User: How does a small helical protein hold on to a β-sheet face where greasy and aromatic side chains lie among polar groups that water can already satisfy? My target is a cupin type-2 domain-containing protein from Actinomycetes, and my design is an 86-residue minibinder.

Target sequence: MIGMRIAGGLLAVATLTAATACSTSDQTTHAKGTTAATASPAAMASSRPTETLKPLLQQALPNVKGKTFTSAIVDFPPNASALPHRHGKAFVYAYVLEGTVRSKLDDKPVTTYHQGENWVEQPGAHHVLTENVSSTKPAKLLVVFVSNTGDKLKVDDPKS

Starting binder: QSEEDSKKFMRVLYNIIYLLPEAGKTKNVRKARREMRPDMEALEKFAAEADDEEDEQGTLRIIQFVRDFLKIKAKIAREERAAAAQ

The two are predicted to dock like this:
Amino acid sequence: MIGMRIAGGLLAVATLTAATACSTSDQTTHAKGTTAATASPAAMASSRPTETLKPLLQQALPNVKGKTFTSAIVDFPPNASALPHRHGKAFVYAYVLEGTVRSKLDDKPVTTYHQGENWVEQPGAHHVLTENVSSTKPAKLLVVFVSNTGDKLKVDDPKS
Amino acid sequence: QSEEDSKKFMRVLYNIIYLLPEAGKTKNVRKARREMRPDMEALEKFAAEADDEEDEQGTLRIIQFVRDFLKIKAKIAREERAAAAQ
């Protein structure tokens, strides 16, 4: 277990070094926190992490030609947000394995879902918002798609 | 034959999927398993009556996913009870 570096003392020194670095720019940032926030939030807003999907089972339905059952894990890193999208003609079931997400389907209100909660998305639904509410903790979904075989499971909205 | 079987299979699958929200309630995983039993038996019958091994195994994989997911729900329900006790 030599691979675990004890960074605690260095992090404390890095904190003190951040105070020293703050002395060179403290005059501007100390006077206006909005400048740092403008630079950081604007960059993060345009480059928020996106979710990733890892398939678990992808199975053509034996008695339903042209339909496929897909289960997957969808991982939302801290601060992650999915682009607005549709799942085409797929039926979707989503279940929160870990963390907390906000979701907006079509014109329905934004709803917060905690671990152990779930929702469905009917074929053709527009998933306007899907995001991890935490800036520090991941969220994970277990999802099931029932789709036409060969269809893409997620199609992002076209760019305006 | 195949159209009627397709409708039955989809109905069974959707019944199972719509019972998953009931299994997500903290105390009711056992109730959900009991209520799913006719639909799980129907899937097992589809597997047993499959035309070939590929179709049989495909249905069995779906059955196994549902079983594994119910175990995951039970684990989460236990974790939520433990967290609420803090």

Model: It has to cover nonpolar surface closely while offering partners to any polar groups it shields from water. Every structure and change in binding discussed here is a model's prediction, not an experimental observation.

The starting binder uses helices 1 and 3. Helix 1 runs from the target loop at Leu61 to Val64 across target Phe91 and Tyr93, while helix 3 reaches from target Leu57 and Gln59 to Tyr95 and Gln115. This design is the first template. Each mutant is compared with the current template and replaces it only if it fares better.

User: What does Glu80Gln do?

Model: It is predicted to strengthen binding. Binder Glu80, on helix 3, only grazes target Gln115 and Gly116, whereas glutamine hydrogen-bonds to the backbone of Gln115. An amide can donate a hydrogen bond and a carboxylate cannot, which may explain the gain. Binder Gln1 also picks up a contact with target Asn63. This mutant becomes the template.

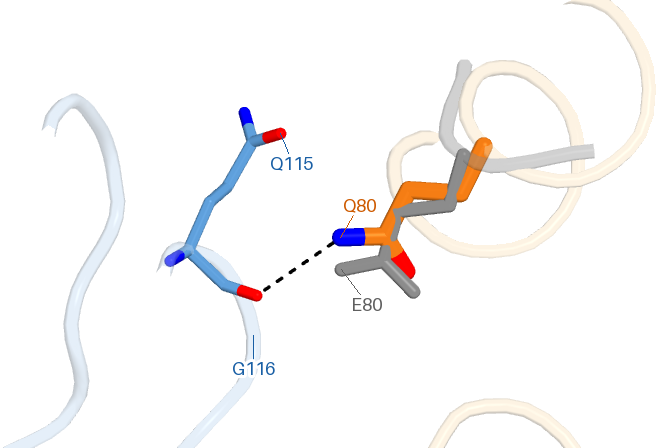
Glu80Gln, with the old side chain in gray, the new one in orange, and target Gln115 and Gly116 in blue. Dashes in these pictures mark polar contacts in a single prediction; only those that persist from model to model count as bonds in the text.

User: And shortening that side chain, with Gln80Asn?

Model: Predicted binding is about the same. Asparagine keeps the hydrogen bond to the target Gln115 backbone, so the amide seems to matter more than its reach. Binder Phe9 and Phe46 lose contact with target Asn63 at no evident net cost. The template keeps Gln80.

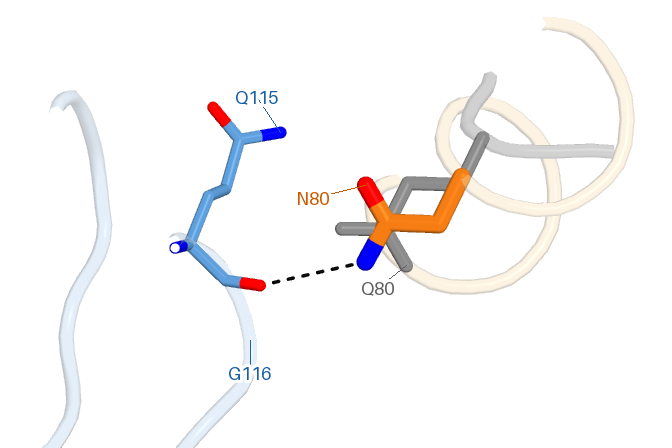
Gln80Asn beside target Gln115 and Gly116.

User: What about Arg61Met, earlier in helix 3?

Model: Predicted binding is much weaker. Binder Arg61 lies against target Leu57 and hydrogen-bonds to target Gln59. Methionine preserves the nonpolar contact but loses the hydrogen bond, suggesting that arginine's polar tip matters. Elsewhere, binder Ser6 gains contact with target Val64, and binder Gln1 leaves target Asn63.

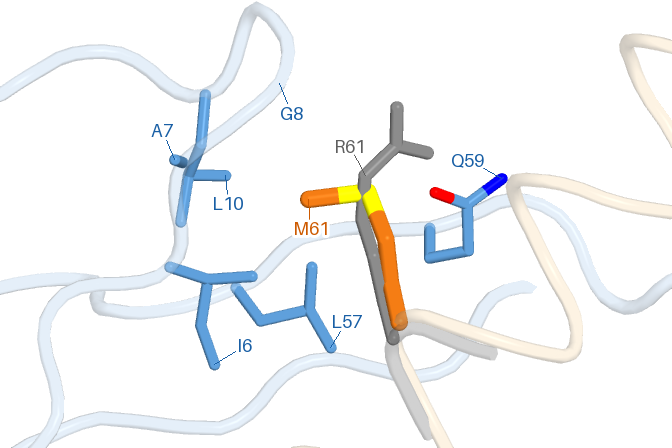
Arg61Met near target Leu57 and Gln59, with the old binder laid onto the new pose.

User: How does the binder's Phe69Ile fare?

Model: This mutant is far less likely to bind, by the model. From helix 3, the phenylalanine ring spans target Tyr93, Tyr95 and Leu142. The shorter, branched isoleucine reaches only Leu142. Being hydrophobic is apparently not enough if the side chain falls short of the tyrosines.

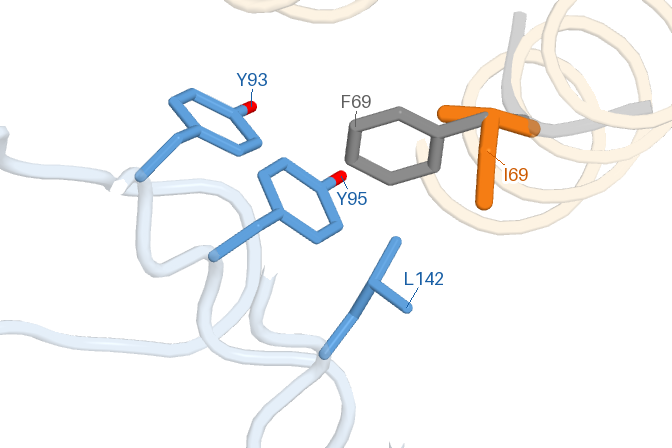
Binder Phe69Ile with target Tyr93, Tyr95 and Leu142.

User: What happens with Phe46Val, on helix 2?

Model: The substitution is predicted to weaken binding. Binder Phe46 rests against target Asn63, which valine hardly reaches, and binder Gln1 and Phe9 lose Asn63 too. Helix 1 trades other contacts: its Ile17, for example, leaves target Phe91 and gains a backbone hydrogen bond to target Tyr93. The large ring may help seat the target loop.

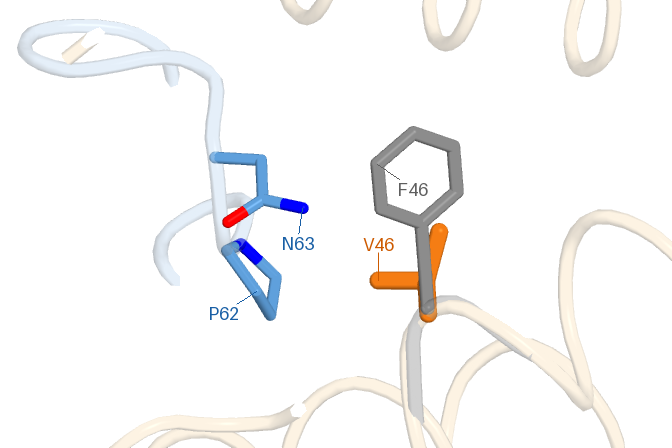
Phe46Val near target Pro62 and Asn63, with the old binder superimposed on the new pose.

User: And Arg61Leu?

Model: Predicted binding is far weaker. Like methionine, leucine touches target Leu57 but offers no hydrogen bond to target Gln59. New contacts from binder Ser6 and Phe9 to the target loop do not make up the difference.

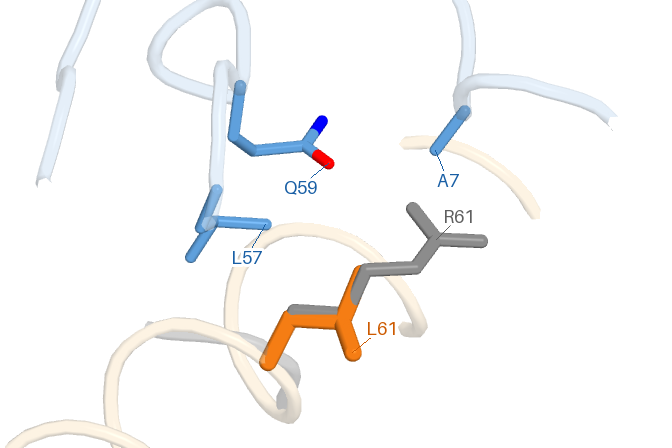
Arg61Leu with target Ala7, Leu57 and Gln59.

User: What does Arg61Gly do?

Model: It is predicted to weaken binding greatly. Without a side chain, the position loses the bond to target Gln59 and nearly all contact with target Leu57, and neighbouring binder Ile62 also loses Gln59. Glycine may loosen the helix as well, but the missing hydrogen bond is common to all three replacements. Arg61 stays.

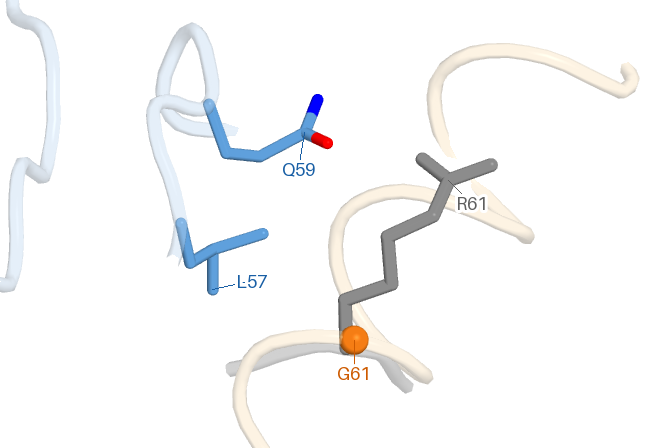
Arg61Gly beside target Leu57 and Gln59.

User: How about Leu13Trp, on helix 1?

Model: By the model, this mutant is less likely to bind. Binder Leu13 fits against target Leu61 and Phe69, and tryptophan keeps only the latter. The binder shifts, losing the hydrogen bond from its Ser6 to the target Asn63 backbone, along with contacts to target Val64 and Val146. The indole is probably too bulky for this spot.

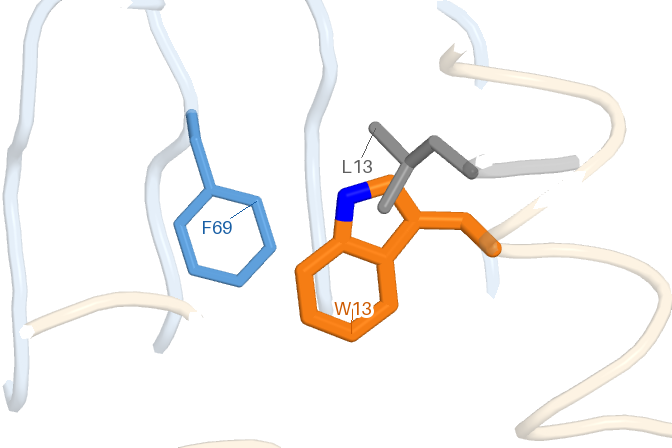
Leu13Trp by target Phe69, with the old binder laid onto the new pose.

User: What if Met10Glu and Arg61Gly come together?

Model: Predicted binding is much weaker. On helix 1, Glu10 keeps methionine's contact with target Val64 and adds a salt bridge to target Lys67. Gly61 again gives up target Gln59 and most of Leu57. Since Arg61Gly alone carries a large penalty, it could account for this result. The salt bridge does not rescue it, and the value of Glu10 alone is unknown.

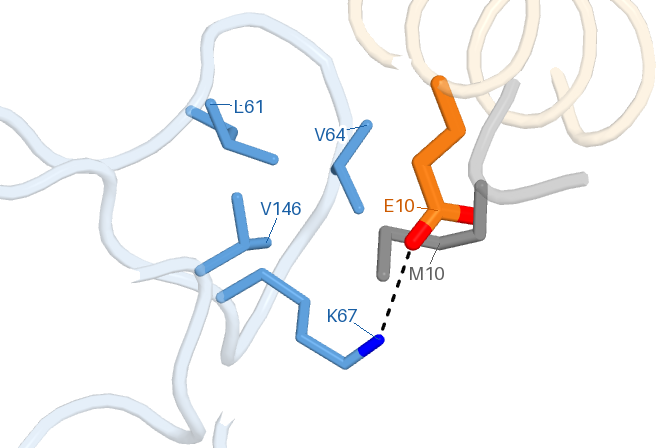
Met10Glu among target Leu61, Val64, Lys67 and Val146.

User: And Ser6Gln with Gly58Leu?

Model: The pair is far less likely to bind, by the model. In the template, Ser6 on helix 1 hydrogen-bonds to the target Asn63 backbone, and Gly58 on helix 3 just brushes target Gln59 and Pro62. The mutant cannot be placed reliably on the target, so there are no new contacts to interpret. Leucine might crowd the loop, or glutamine might overshoot serine's partner, but neither can be singled out.

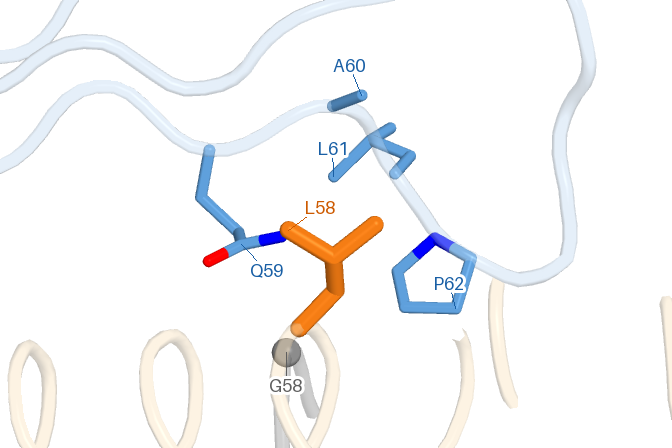
Gly58Leu near target Gln59, Ala60, Leu61 and Pro62, with the mutant laid onto the template's pose.

User: What about Leu20Phe with Lys73Met?

Model: Predicted binding is stronger. On helix 1, phenylalanine lies against target Tyr93, as leucine does. On helix 3, methionine keeps lysine's contact with target Tyr95 but drops its hydrogen bond to Tyr93. No new partner appears, so the contacts alone do not explain the gain. A broader ring and an uncharged chain may suit these tyrosines better, though the credit belongs to the pair. Both enter the template.

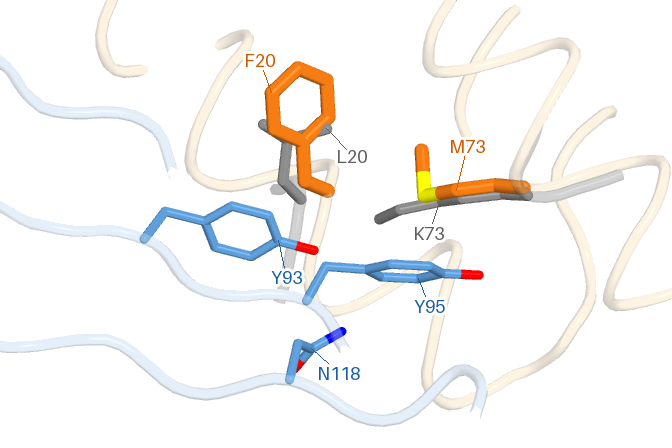
Leu20Phe and Lys73Met with target Tyr93, Tyr95 and Asn118.

User: What does adding a hydroxyl do, in Phe65Tyr?

Model: It is predicted to weaken binding. Binder Phe65, on helix 3, sits among target Phe69, Ser71, Leu142 and Val144. Tyrosine gains a hydrogen bond to Ser71 and touches target Leu57, but it loses Leu142, while binder Ile62 loses target Phe69. The new bond seems not to repay the disturbed packing and the cost of taking a hydroxyl out of water.

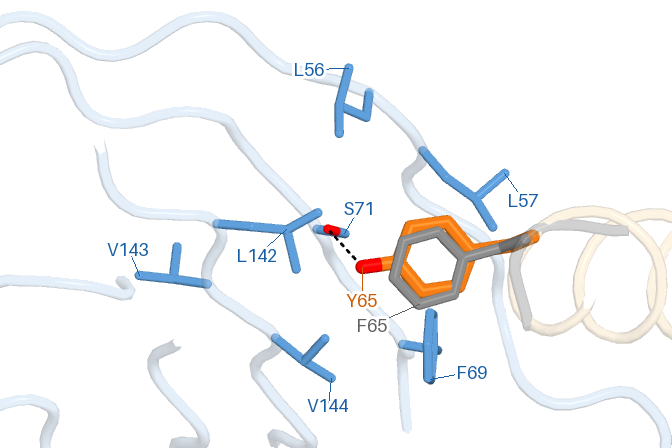
Phe65Tyr amid target residues including Leu57, Phe69, Ser71, Leu142 and Val144.

User: How does Phe20Gln fare?

Model: Predicted binding is far weaker. The ring's contact with target Tyr93 disappears, and glutamine finds no lasting partner. The binder moves, its Ile17 and Tyr18 leave target Phe91, and Tyr18 loses its hydrogen bond to target Gln122. A nonpolar residue here appears to hold this stretch of helix 1 in place.

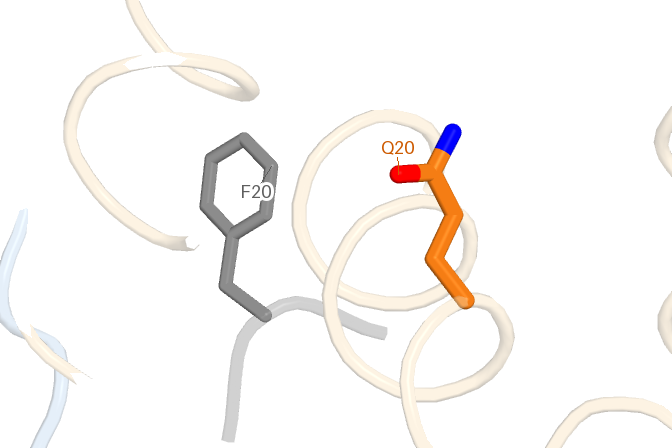
Phe20Gln, with the old binder laid onto the new pose and no target residue near enough to draw.

User: And Gly24Ser together with binder Phe69Met?

Model: Predicted binding is essentially unchanged. Gly24, on helix 1, only skims target Tyr95, Gly116 and Asn118, while serine hydrogen-bonds to the Gly116 backbone. Methionine, unlike isoleucine, retains the ring's contacts with target Tyr93, Tyr95 and Leu142. That suggests reach matters at position 69, although a gain from one substitution could hide a loss from the other. Neither is carried forward.

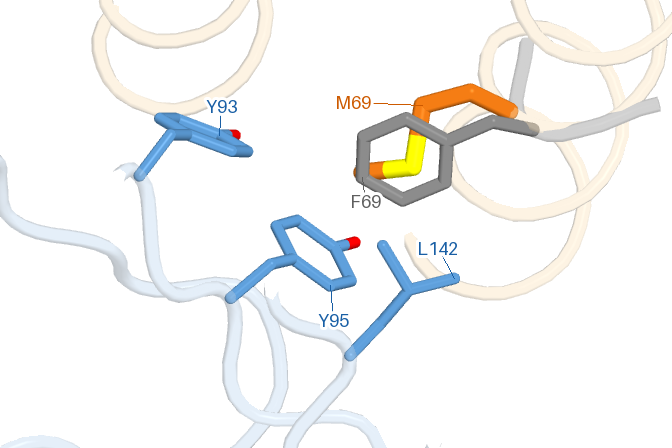
Binder Phe69Met with target Tyr93, Tyr95 and Leu142.

User: What about Gly24Ser with Gln80Leu?

Model: This combination is predicted to weaken binding sharply. Leucine cannot make glutamine's hydrogen bond to the target Gln115 backbone, and here Ser24 merely grazes target Tyr95 and Gly116. The binder shifts, with its Phe9 leaving target Leu61 and its Tyr14 leaving target Phe91 and Val146. Losing the amide is a plausible cause, given the other mutants at position 80, but neither substitution is tested alone.

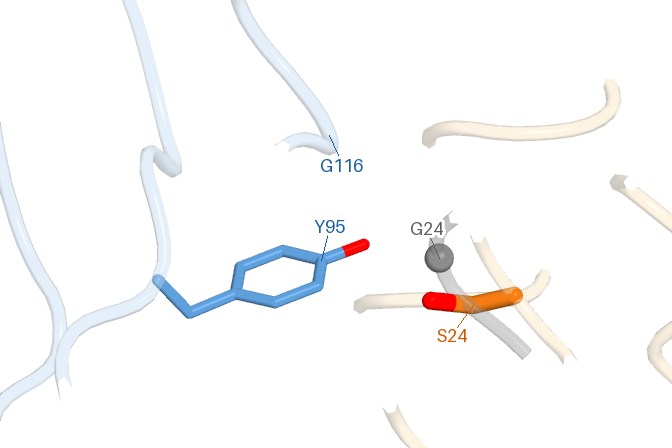
Gly24Ser near target Tyr95 and Gly116, with the old binder superimposed on the new pose.

User: What does Pro21Leu do?

Model: The mutant is more likely to bind, by the model. In the template, Pro21 on helix 1 touches only target Tyr93. Leucine keeps that contact and extends to target Asn118, Trp119 and Val120, while its backbone hydrogen-bonds to Asn118. It probably covers the strand better, and removing proline may also relax the helix. Leu21 joins the template.

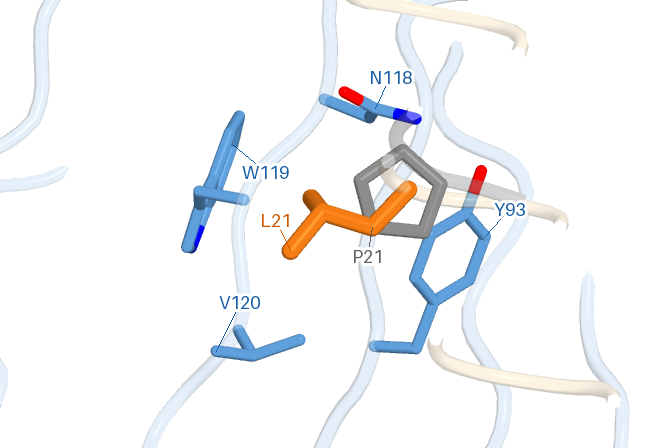
Pro21Leu with target Tyr93, Asn118, Trp119 and Val120.

User: Which design is best overall?

Model: The one carrying Leu20Phe, Pro21Leu, Lys73Met and Glu80Gln. Its predicted binding is much stronger than the starting binder's, and its interface is modelled with confidence.

Final binder: QSEEDSKKFMRVLYNIIYLFLEAGKTKNVRKARREMRPDMEALEKFAAEADDEEDEQGTLRIIQFVRDFLKIMAKIAREQRAAAAQ

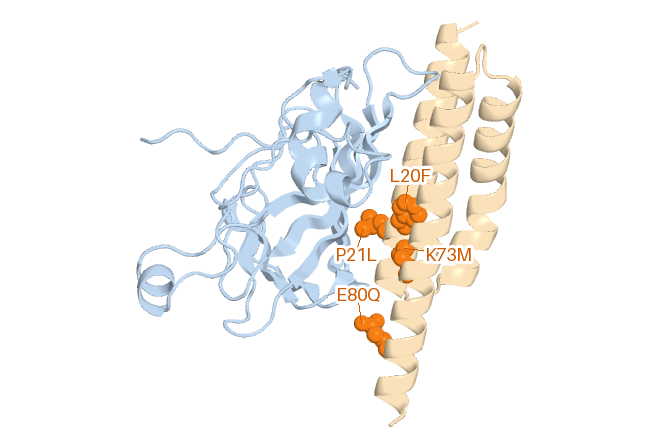
The whole final complex, with the target in pale blue, the binder in pale orange and the side chains that differ from the start as orange spheres.

User: So what does this target want from a binder?

Model: The predictions favor a closely fitted nonpolar face on two helices. On binder helix 1, that means leucine rather than tryptophan at 13, a hydrophobic side chain such as phenylalanine at 20 against target Tyr93, and leucine at 21 reaching target Asn118 to Val120. On helix 3, it means phenylalanine at 65 and a residue at 69 long enough to meet target Tyr93 and Tyr95. Met73 is favored in company with Phe20, and Phe46 on helix 2 is preferred to valine beside the target loop.

Around that face, they favor particular polar partners: binder Arg61 for target Gln59, and an amide at 80, glutamine or asparagine, for the target Gln115 backbone.

They disfavor removing the polar tip at 61, shrinking 46 or 69 to a short branched residue, crowding 13, and putting glutamine at 20 or tyrosine at 65. An added hydrogen bond or salt bridge is no guarantee of stronger predicted binding when existing contacts are lost alongside it.